# Antibody variants against a LuxR C-terminal-related transcriptional regulator from Coriobacteriia

Target: MPVKSSATNHVPEAAEGPAPGAAPSVDDAAIDPEAHLADFAGRFSLTPRETEVLAAATADERPLKHVAADMGISLRVLQRHLTSLYQKTGTQSRVGLTKLFWE

Starting Fv, with heavy (HC) and light (LC) chains each numbered sequentially: VH: EVQLVESGGGLVKPGGSLRLSCAASGFTVEKDFMHWVRQAPGKGLEWVSSILQGSDTTYYADSVKGRFTISRDNSGNSLFLQMNSLRVEDTAVYYCARPGHVRIGYLVHYFLDNWGQGTLVTVSS VL: QSVLTQTPSASGTPGQRVTISCSGSRSIIGDDSLYWFQQFPGAAPQLLIYRDNNRPSGVPARFSGSKSDTSASLAISGLRSEDEAHYYCAAWDDILEGYVFGGGTKVTVL

Co-folded model of the target and the binder:
């Protein structure tokens, strides 16, 4: 799951008195998933197809054959694009790729 | 709101050069995958070239490799196609196109969404 | 010679169903997704179908797509005079790293 926004959040001040904190002081702008995907794709020079695979494969933990079916492509094509993604991003697995994308 | 306006077409002799421009508004050219697609008179569509967002990575159809160069100018929000060593078979209307995308749940699909009006290049003796 | 091959023409009378075919390799059609574009005379193409059978907003339900391993089809049910146009199938080719288009099919409404 993507990590939301900045951690410049308030730190509880007093040691023990857990007053309810004020609303988080961080910007309430959510990370734009489309912009995040586009920035990542630009960073690693991903093709449009590789970018579609990245979004689908890192969205959850569904088995890859179900991901491929939802995308309307064969598992073989999906795995070929994942191999290209691993090479371009310097990762070795779907888990590693997912961790990097949500870093 | 999104607009793409091609210019720079015209008549040129074989072996000549032209530079096409695509002025964009309503989005930032640097942040999108941008494409050139052409159509010879009375013929079908042929993809020519693409440039990836956020990088200088470029792609070319075999028919134009080594002769055409796609580029962009981020300060002027414009896309360009430098065409050298032109041949009669390069005669076509040239479109620039911007990919759109749609999100359906966890899926995103890219497609050629917005096209300009085209600019005519005629290569003739 | 074309990676995607379309029949050059199709015709029907108003109200009929017209089917347009697009043929290619399994790696382009059966293993991957296909797009369809509609082009009226003098205008730029417009997206009609993406991912084989999905319609963008504003495209009527009478347009539908289907595919097999080496062939894809666009069907126009309830044909109308405003459907007279050229129709192109297209795909992203991973080897060429670019789009490929079929040769186009002119649909004539009789």
């Amino acid at each position: 799951m993507p990590v939301k926004s900045s951690a410049t959040n308030h730190v509880p001040e007093a040691a023990e008195g857990p007053a309810p904190g004020a609303a988080p002081s961080v910007d309430d702008a959510a990370i734009d998933p489309e912009a995040h995907l586009a920035d990542f794709a630009g960073r690693f020079s991903l093709t449009p197809r590789e970018t579609e695979v990245l979004a689908a494969a890192t969205a959850d933990e569904r088995p890859l054959k179900h991901v491929a079916a939802d995308m309307g492509i064969s598992l073989r094509v999906l795995q070929r694009h994942l191999t290209s993604l691993y090479q371009k991003t310097g990762t070795q697995s779907r888990v590693g790729l997912t961790k990097l994308f949500w870093e | 709101e999104v607009q793409l306006v091609e210019s720079g077409g015209g008549l040129v002799k074989p072996g000549g050069s032209l530079r096409l421009s695509c002025a964009a508004s309503g989005f930032t050219v640097e942040k999108d995958f941008m494409h050139w697609v052409r159509q010879a008179p009375g013929k079908g569509l042929e993809w020519v070239s693409s440039i990836l967002q956020g990088s200088d990575t470029t792609y070319y159809a075999d028919s134009v490799k080594g002769r055409f160069t796609i580029s962009r100018d981020n300060s002027g929000n414009s896309l360009f196609l430098q065409m050298n060593s032109l041949r009669v078979e390069d005669t076509a209307v040239y479109y620039c196109a911007r990919p759109g995308h749609v999100r359906i749940g966890y899926l995103v699909h890219y497609f050629l969404d917005n096209w300009g009006q085209g600019t005519l290049v005629t290569v003739s003796s | 010679q074309s990676v995607l091959t379309q029949t050059p023409s199709a015709s029907g009378t108003p109200g009929q169903r017209v089917t347009i075919s697009c043929s290619g390799s399994r790696s382009i059609i059966g293993d991957d997704s296909l797009y369809w574009f509609q082009q009226f005379p003098g205008a730029a193409p417009q997206l009609l179908i993406y991912r084989d059978n999905n319609r963008p907003s504003g495209v009527p339900a009478r347009f539908s797509g289907s595919k097999s391993d080496t062939s894809a089809s666009l069907a126009i049910s309830g044909l109308r005079s405003e459907d007279e146009a050229h129709y192109y199938c297209a795909a992203w080719d991973d080897i060429l790293e670019g789009y490929v288009f079929g040769g186009g099919t002119k649909v004539t409404v009789l």

All structures and outcomes came from a model that predicted and scored the interface; nothing was measured experimentally.

## HC Y106D, HC Y110F and LC D32I

Together, HC Y106D, HC Y110F and LC D32I scored below the starting Fv, which remained the working design. HC Tyr106 had rested on target Ala59, HC Tyr110 had covered target Pro48, Thr51 and Glu52, and LC Asp32 had formed a salt bridge with target Arg49. The variant could not be placed reliably, and no single replacement could be blamed.

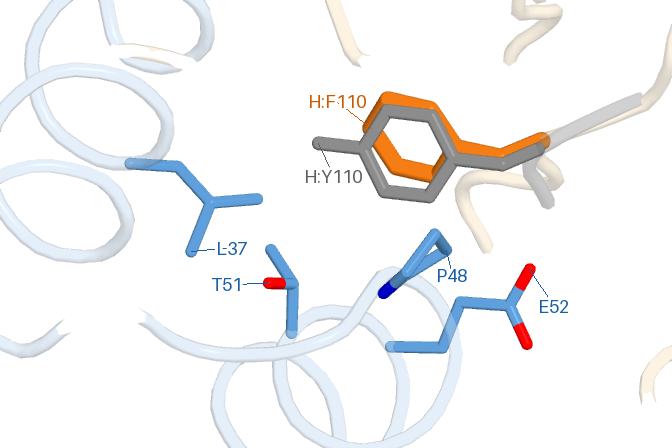
HC Y110F overlaid on the earlier pose, with the old side chain gray, the new orange, and target Pro48, Thr51 and Glu52 blue. Here and below, any dashes link polar atoms that lie close in one sampled model; the text goes by what most predictions agree on, which may be fewer bonds.

## LC D31I

LC D31I ranked worse than the working design. The aspartate had touched target Ser74 and Val77, shared a backbone hydrogen bond with Ser74, and paired with target Arg76. Isoleucine cannot form that salt bridge, a plausible cost, although the new pose was uncertain.

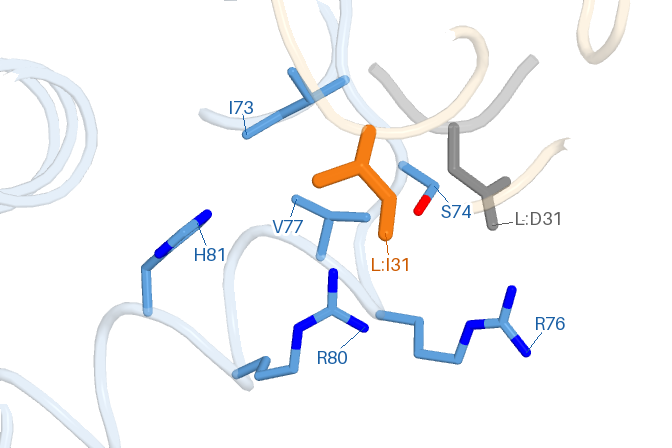
LC D31I overlaid near target Ser74, Arg76 and Val77.

## HC Y110P

HC Y110P was predicted to be severely damaging. Besides its packing, the tyrosine had hydrogen-bonded through its backbone to target Glu52. Proline lacks both an aromatic ring and an amide hydrogen, so it may have disrupted both interactions; no dependable pose emerged.

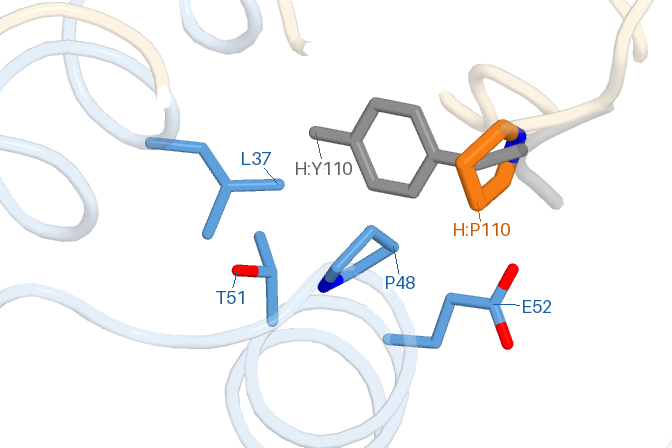
HC Y110P overlaid near target Pro48, Thr51 and Glu52.

## LC S33P

By the score, LC S33P was inferior to the working design. The serine had only grazed target Arg49 and Met71 through Ile73. Proline may have distorted the loop carrying LC Asp31 and Asp32, but the pose was too uncertain to tell.

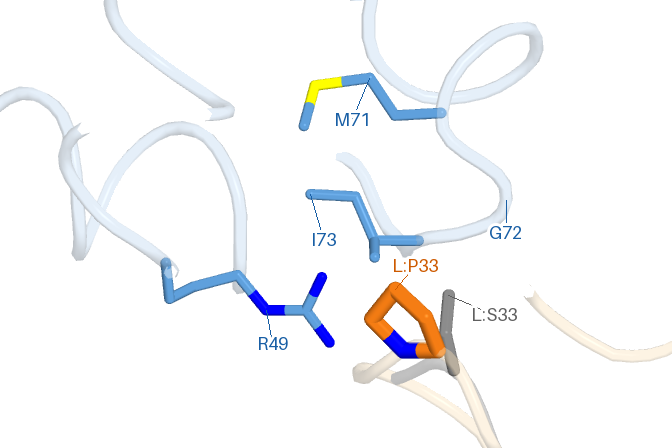
LC S33P overlaid near target Arg49 and Met71 through Ile73.

## HC Q53G, HC Y110S and LC Y35H

Combining HC Q53G, HC Y110S and LC Y35H ranked far worse. HC Gln53 and LC Tyr35 had made only marginal contacts, leaving the lost HC Tyr110 ring as the likeliest cause. Its effect was not isolated, however, and the variant had no trustworthy pose.

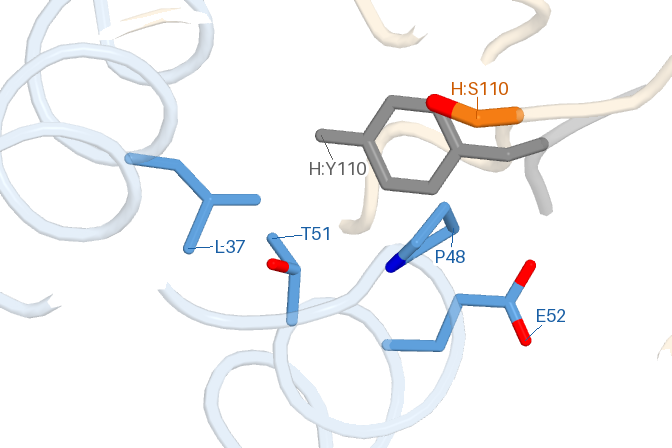
HC Y110S overlaid near target Pro48, Thr51 and Glu52.

## HC V108L

HC V108L scored above the starting Fv and became the working design. In CDR-H3, valine had contacted target Glu52; leucine also reached Thr51 and Ala55, suggesting that its longer hydrophobic side chain fitted this helix better. Elsewhere, HC Gln53 gained packing against target Ala41, and HC Leu107 against target Met71.

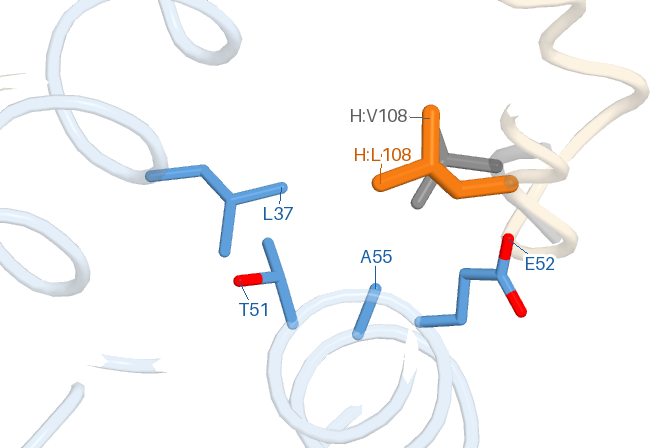
HC V108L beside target Thr51, Glu52 and Ala55.

## LC D94Y

LC D94Y was predicted to be advantageous and was kept. This CDR-L3 aspartate had formed a salt bridge with target Arg80 and a hydrogen bond with target His81. Tyrosine gave up both and lay against target Val77 and Arg80, where its broad ring apparently compensated.

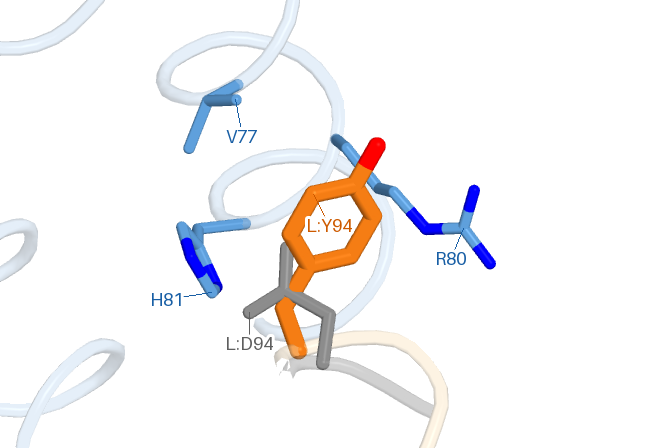
LC D94Y beside target Val77, Arg80 and His81.

## HC F33I, S55G and T57G

The variant with HC F33I, S55G and T57G scored far below the working design. Isoleucine retained phenylalanine's contact with target Pro48 but lost Thr47. The CDR-H2 glycines removed serine's packing and threonine's hydrogen bond at target Ser45. Thinner coverage of this target loop probably contributed, though the replacements' effects could not be separated.

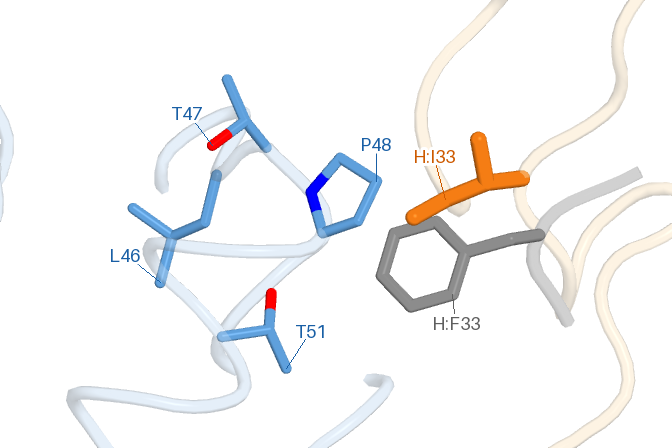
HC F33I beside target Thr47 and Pro48.

## HC F33Y

HC F33Y was predicted to be tolerated, ranking about level with the working design, and was not adopted. Tyrosine preserved the packing at target Thr47 and Pro48, extended it to Leu46, and hydrogen-bonded to Thr51 and the Leu46 and Thr47 backbones. The contacts did not explain why these additions brought no gain.

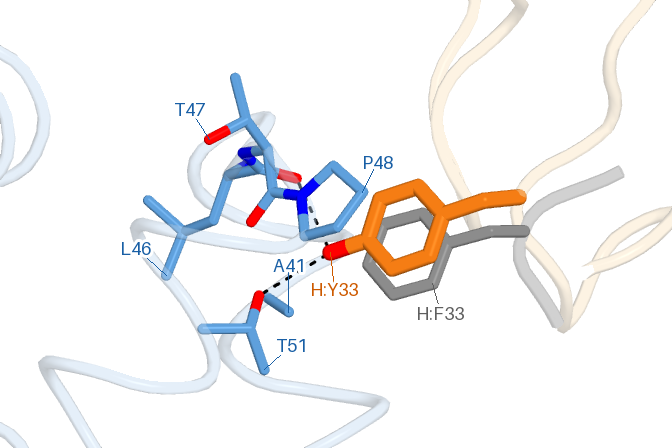
HC F33Y beside target Leu46, Thr47, Pro48 and Thr51.

## LC S33Y

LC S33Y ranked worse and was set aside. Where serine had scarcely reached the target, tyrosine pressed against Arg49 and Met71 through Ile73 and hydrogen-bonded to the Met71 backbone. Meanwhile, LC Tyr94 lost contact with target Val77, so the local gain may have compromised the fit elsewhere.

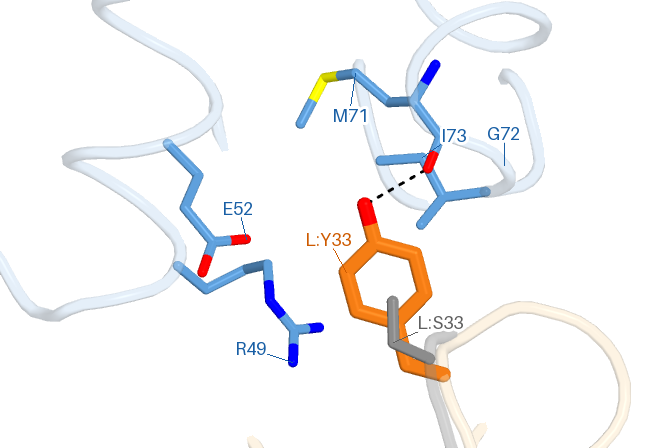
LC S33Y beside target Arg49 and Met71 through Ile73.

## HC Q53S, Y106W and L108R

HC Q53S, Y106W and L108R were jointly far inferior by the score. The pose shifted, and serine loosened glutamine's packing at target Ala38 and Ala41. Tryptophan touched target Ala59 and Trp102 but lost tyrosine's hydrogen bonds to target Arg62 and Asp70. Arginine left leucine's site at target Glu52 and Ala55 for a salt bridge with target Glu34, which apparently could not offset the losses.

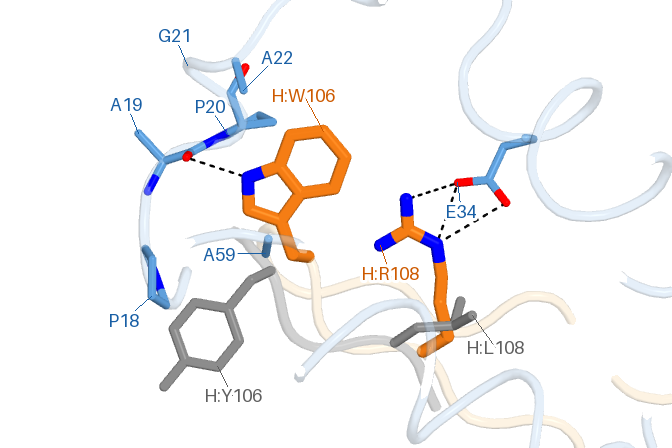
HC Y106W and L108R near target Glu34 and Ala59, with the old binder overlaid on the new pose.

## HC F33Y and H101Y

Pairing HC F33Y with H101Y scored above the working design, and both were carried forward. HC Tyr33 again added hydrogen bonds to target Leu46, Thr47 and Thr51. HC Tyr101 hydrogen-bonded to target Glu34, which histidine had only brushed in the working design. Since F33Y alone had been neutral, the gain appeared to require H101Y, whether independently or in partnership.

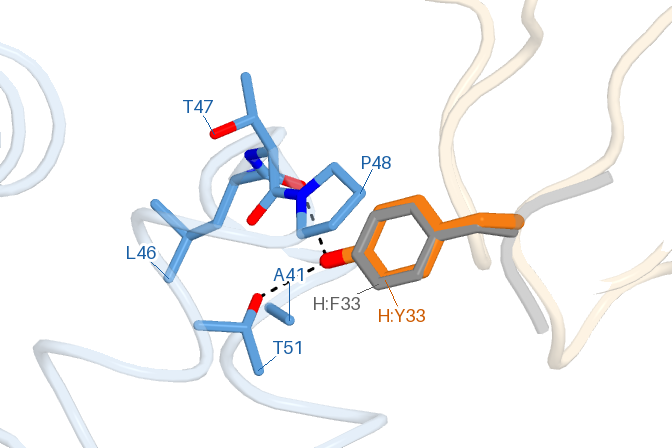
HC F33Y with target Leu46, Thr47, Pro48 and Thr51.

## HC P99L, HC G100N and LC E97D

With HC P99L, HC G100N and LC E97D, the variant ranked better and became the working design. In a shifted pose, leucine reached target Pro48, which proline had not, while HC position 100 still lacked a steady contact. LC Asp97 stayed against target Thr47 without glutamate's close approach to target Glu50. Added packing and reduced charge repulsion could each have helped.

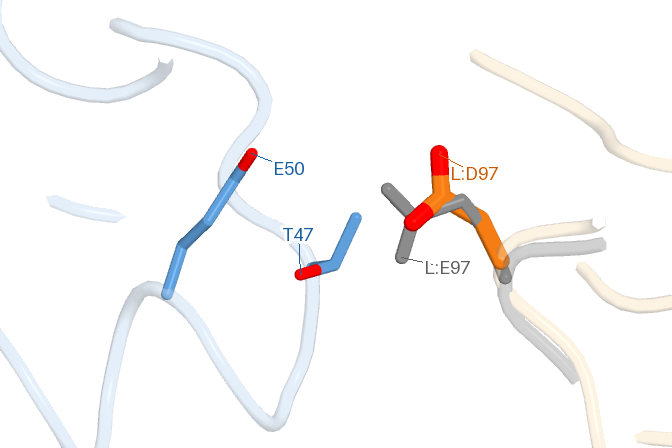
LC E97D beside target Thr47 and Glu50.

## HC N100Y, LC D32T and LC Y94W

The combination of HC N100Y, LC D32T and LC Y94W was predicted to be damaging. HC Tyr100 merely skimmed target Thr8 through His10, and LC Trp94 extended tyrosine's packing from target Arg80 to His81. However, threonine removed the salt bridge to target Arg49, and in the altered pose HC Tyr110 lost its contact with target Thr51 and its backbone bond to target Glu52. Those losses probably outweighed the additions.

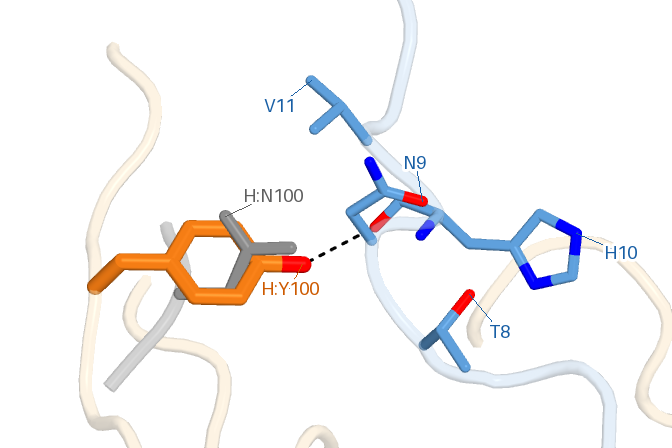
HC N100Y near target Thr8 through Val11, with the old binder overlaid on the new pose.

## HC D32S, LC S33Y and LC Y94D

HC D32S, LC S33Y and LC Y94D together were superior by the score, and all were kept. The pose moved, though neither residue at HC position 32 made steady contact. LC Tyr33 again engaged target Arg49 and Met71 through Ile73, while LC Asp94 restored the salt bridge to target Arg80. Earlier variants had disfavored both LC residues, so their value seemingly depended on the surrounding sequence and pose.

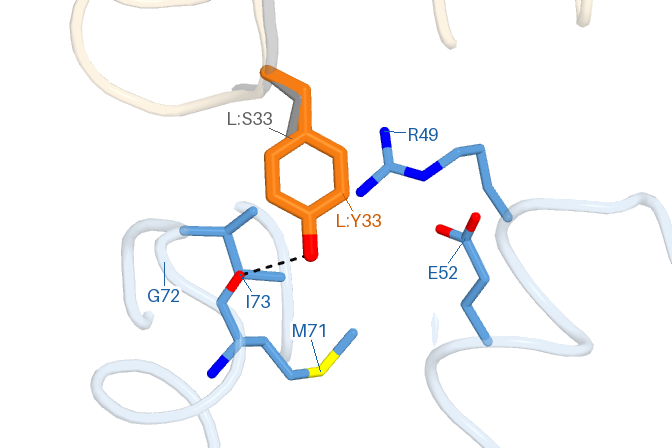
LC S33Y near target Arg49 and Met71 through Ile73, with the old binder overlaid on the new pose.

## LC Y33W

LC Y33W scored far below the working design. Tryptophan retained most of tyrosine's contacts, including the hydrogen bond to target Met71, but exchanged target Gly72 for Glu52. Elsewhere, HC Leu52 and Tyr59 lost packing at target Leu46 and Thr47, and HC Tyr101 lost its bond to target Glu34. The larger ring may have unsettled the HC side of the interface.

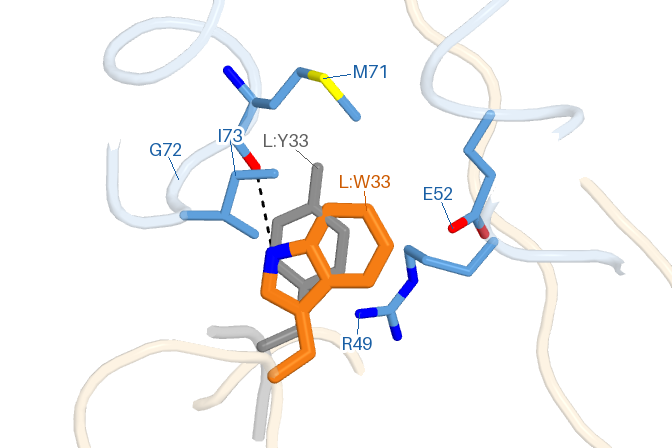
LC Y33W beside target Arg49, Glu52 and Met71 through Ile73.

## The resulting design

The best design carried HC D32S, F33Y, P99L, G100N, H101Y and V108L, plus LC S33Y and E97D. It ranked far better than the starting Fv, with a confidently predicted interface.

Final sequence: VH: EVQLVESGGGLVKPGGSLRLSCAASGFTVEKSYMHWVRQAPGKGLEWVSSILQGSDTTYYADSVKGRFTISRDNSGNSLFLQMNSLRVEDTAVYYCARLNYVRIGYLLHYFLDNWGQGTLVTVSS VL: QSVLTQTPSASGTPGQRVTISCSGSRSIIGDDYLYWFQQFPGAAPQLLIYRDNNRPSGVPARFSGSKSDTSASLAISGLRSEDEAHYYCAAWDDILDGYVFGGGTKVTVL

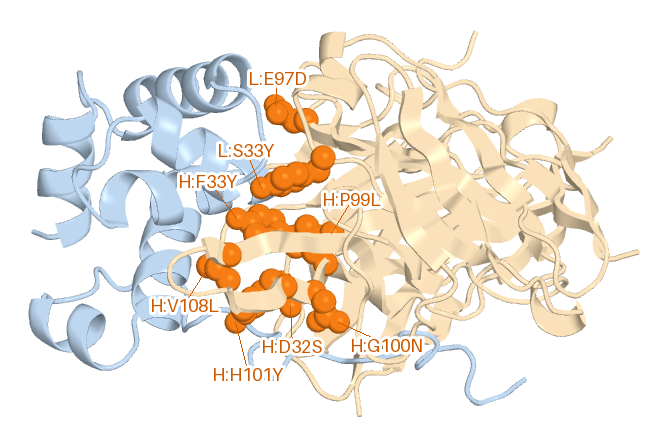
The final complex, with the target pale blue, the binder pale orange, and side chains differing from the start as orange spheres.

## What the predictions favored

The predictions favored aromatic and hydrophobic side chains around target Pro48, supplied by HC Tyr33, Leu99 and Tyr110 and LC Trp92, along with leucine over valine at HC position 108. Hydroxyl groups served neighboring polar sites: HC Ser55 and Thr57 at target Ser45, and HC Tyr101 at target Glu34, which also paired with HC Arg103.

In the best design, LC Asp31, Asp32 and Asp94 complemented target Arg76, Arg49 and Arg80, respectively. Tyrosine suited LC positions 33 and 94 only in some backgrounds.

The predictions disfavored proline at HC position 110, proline or tryptophan at LC position 33, and isoleucine at LC position 31. Combinations that stripped contacts from target Ser45 and Thr47, or removed the salt bridge to target Arg49, also ranked worse.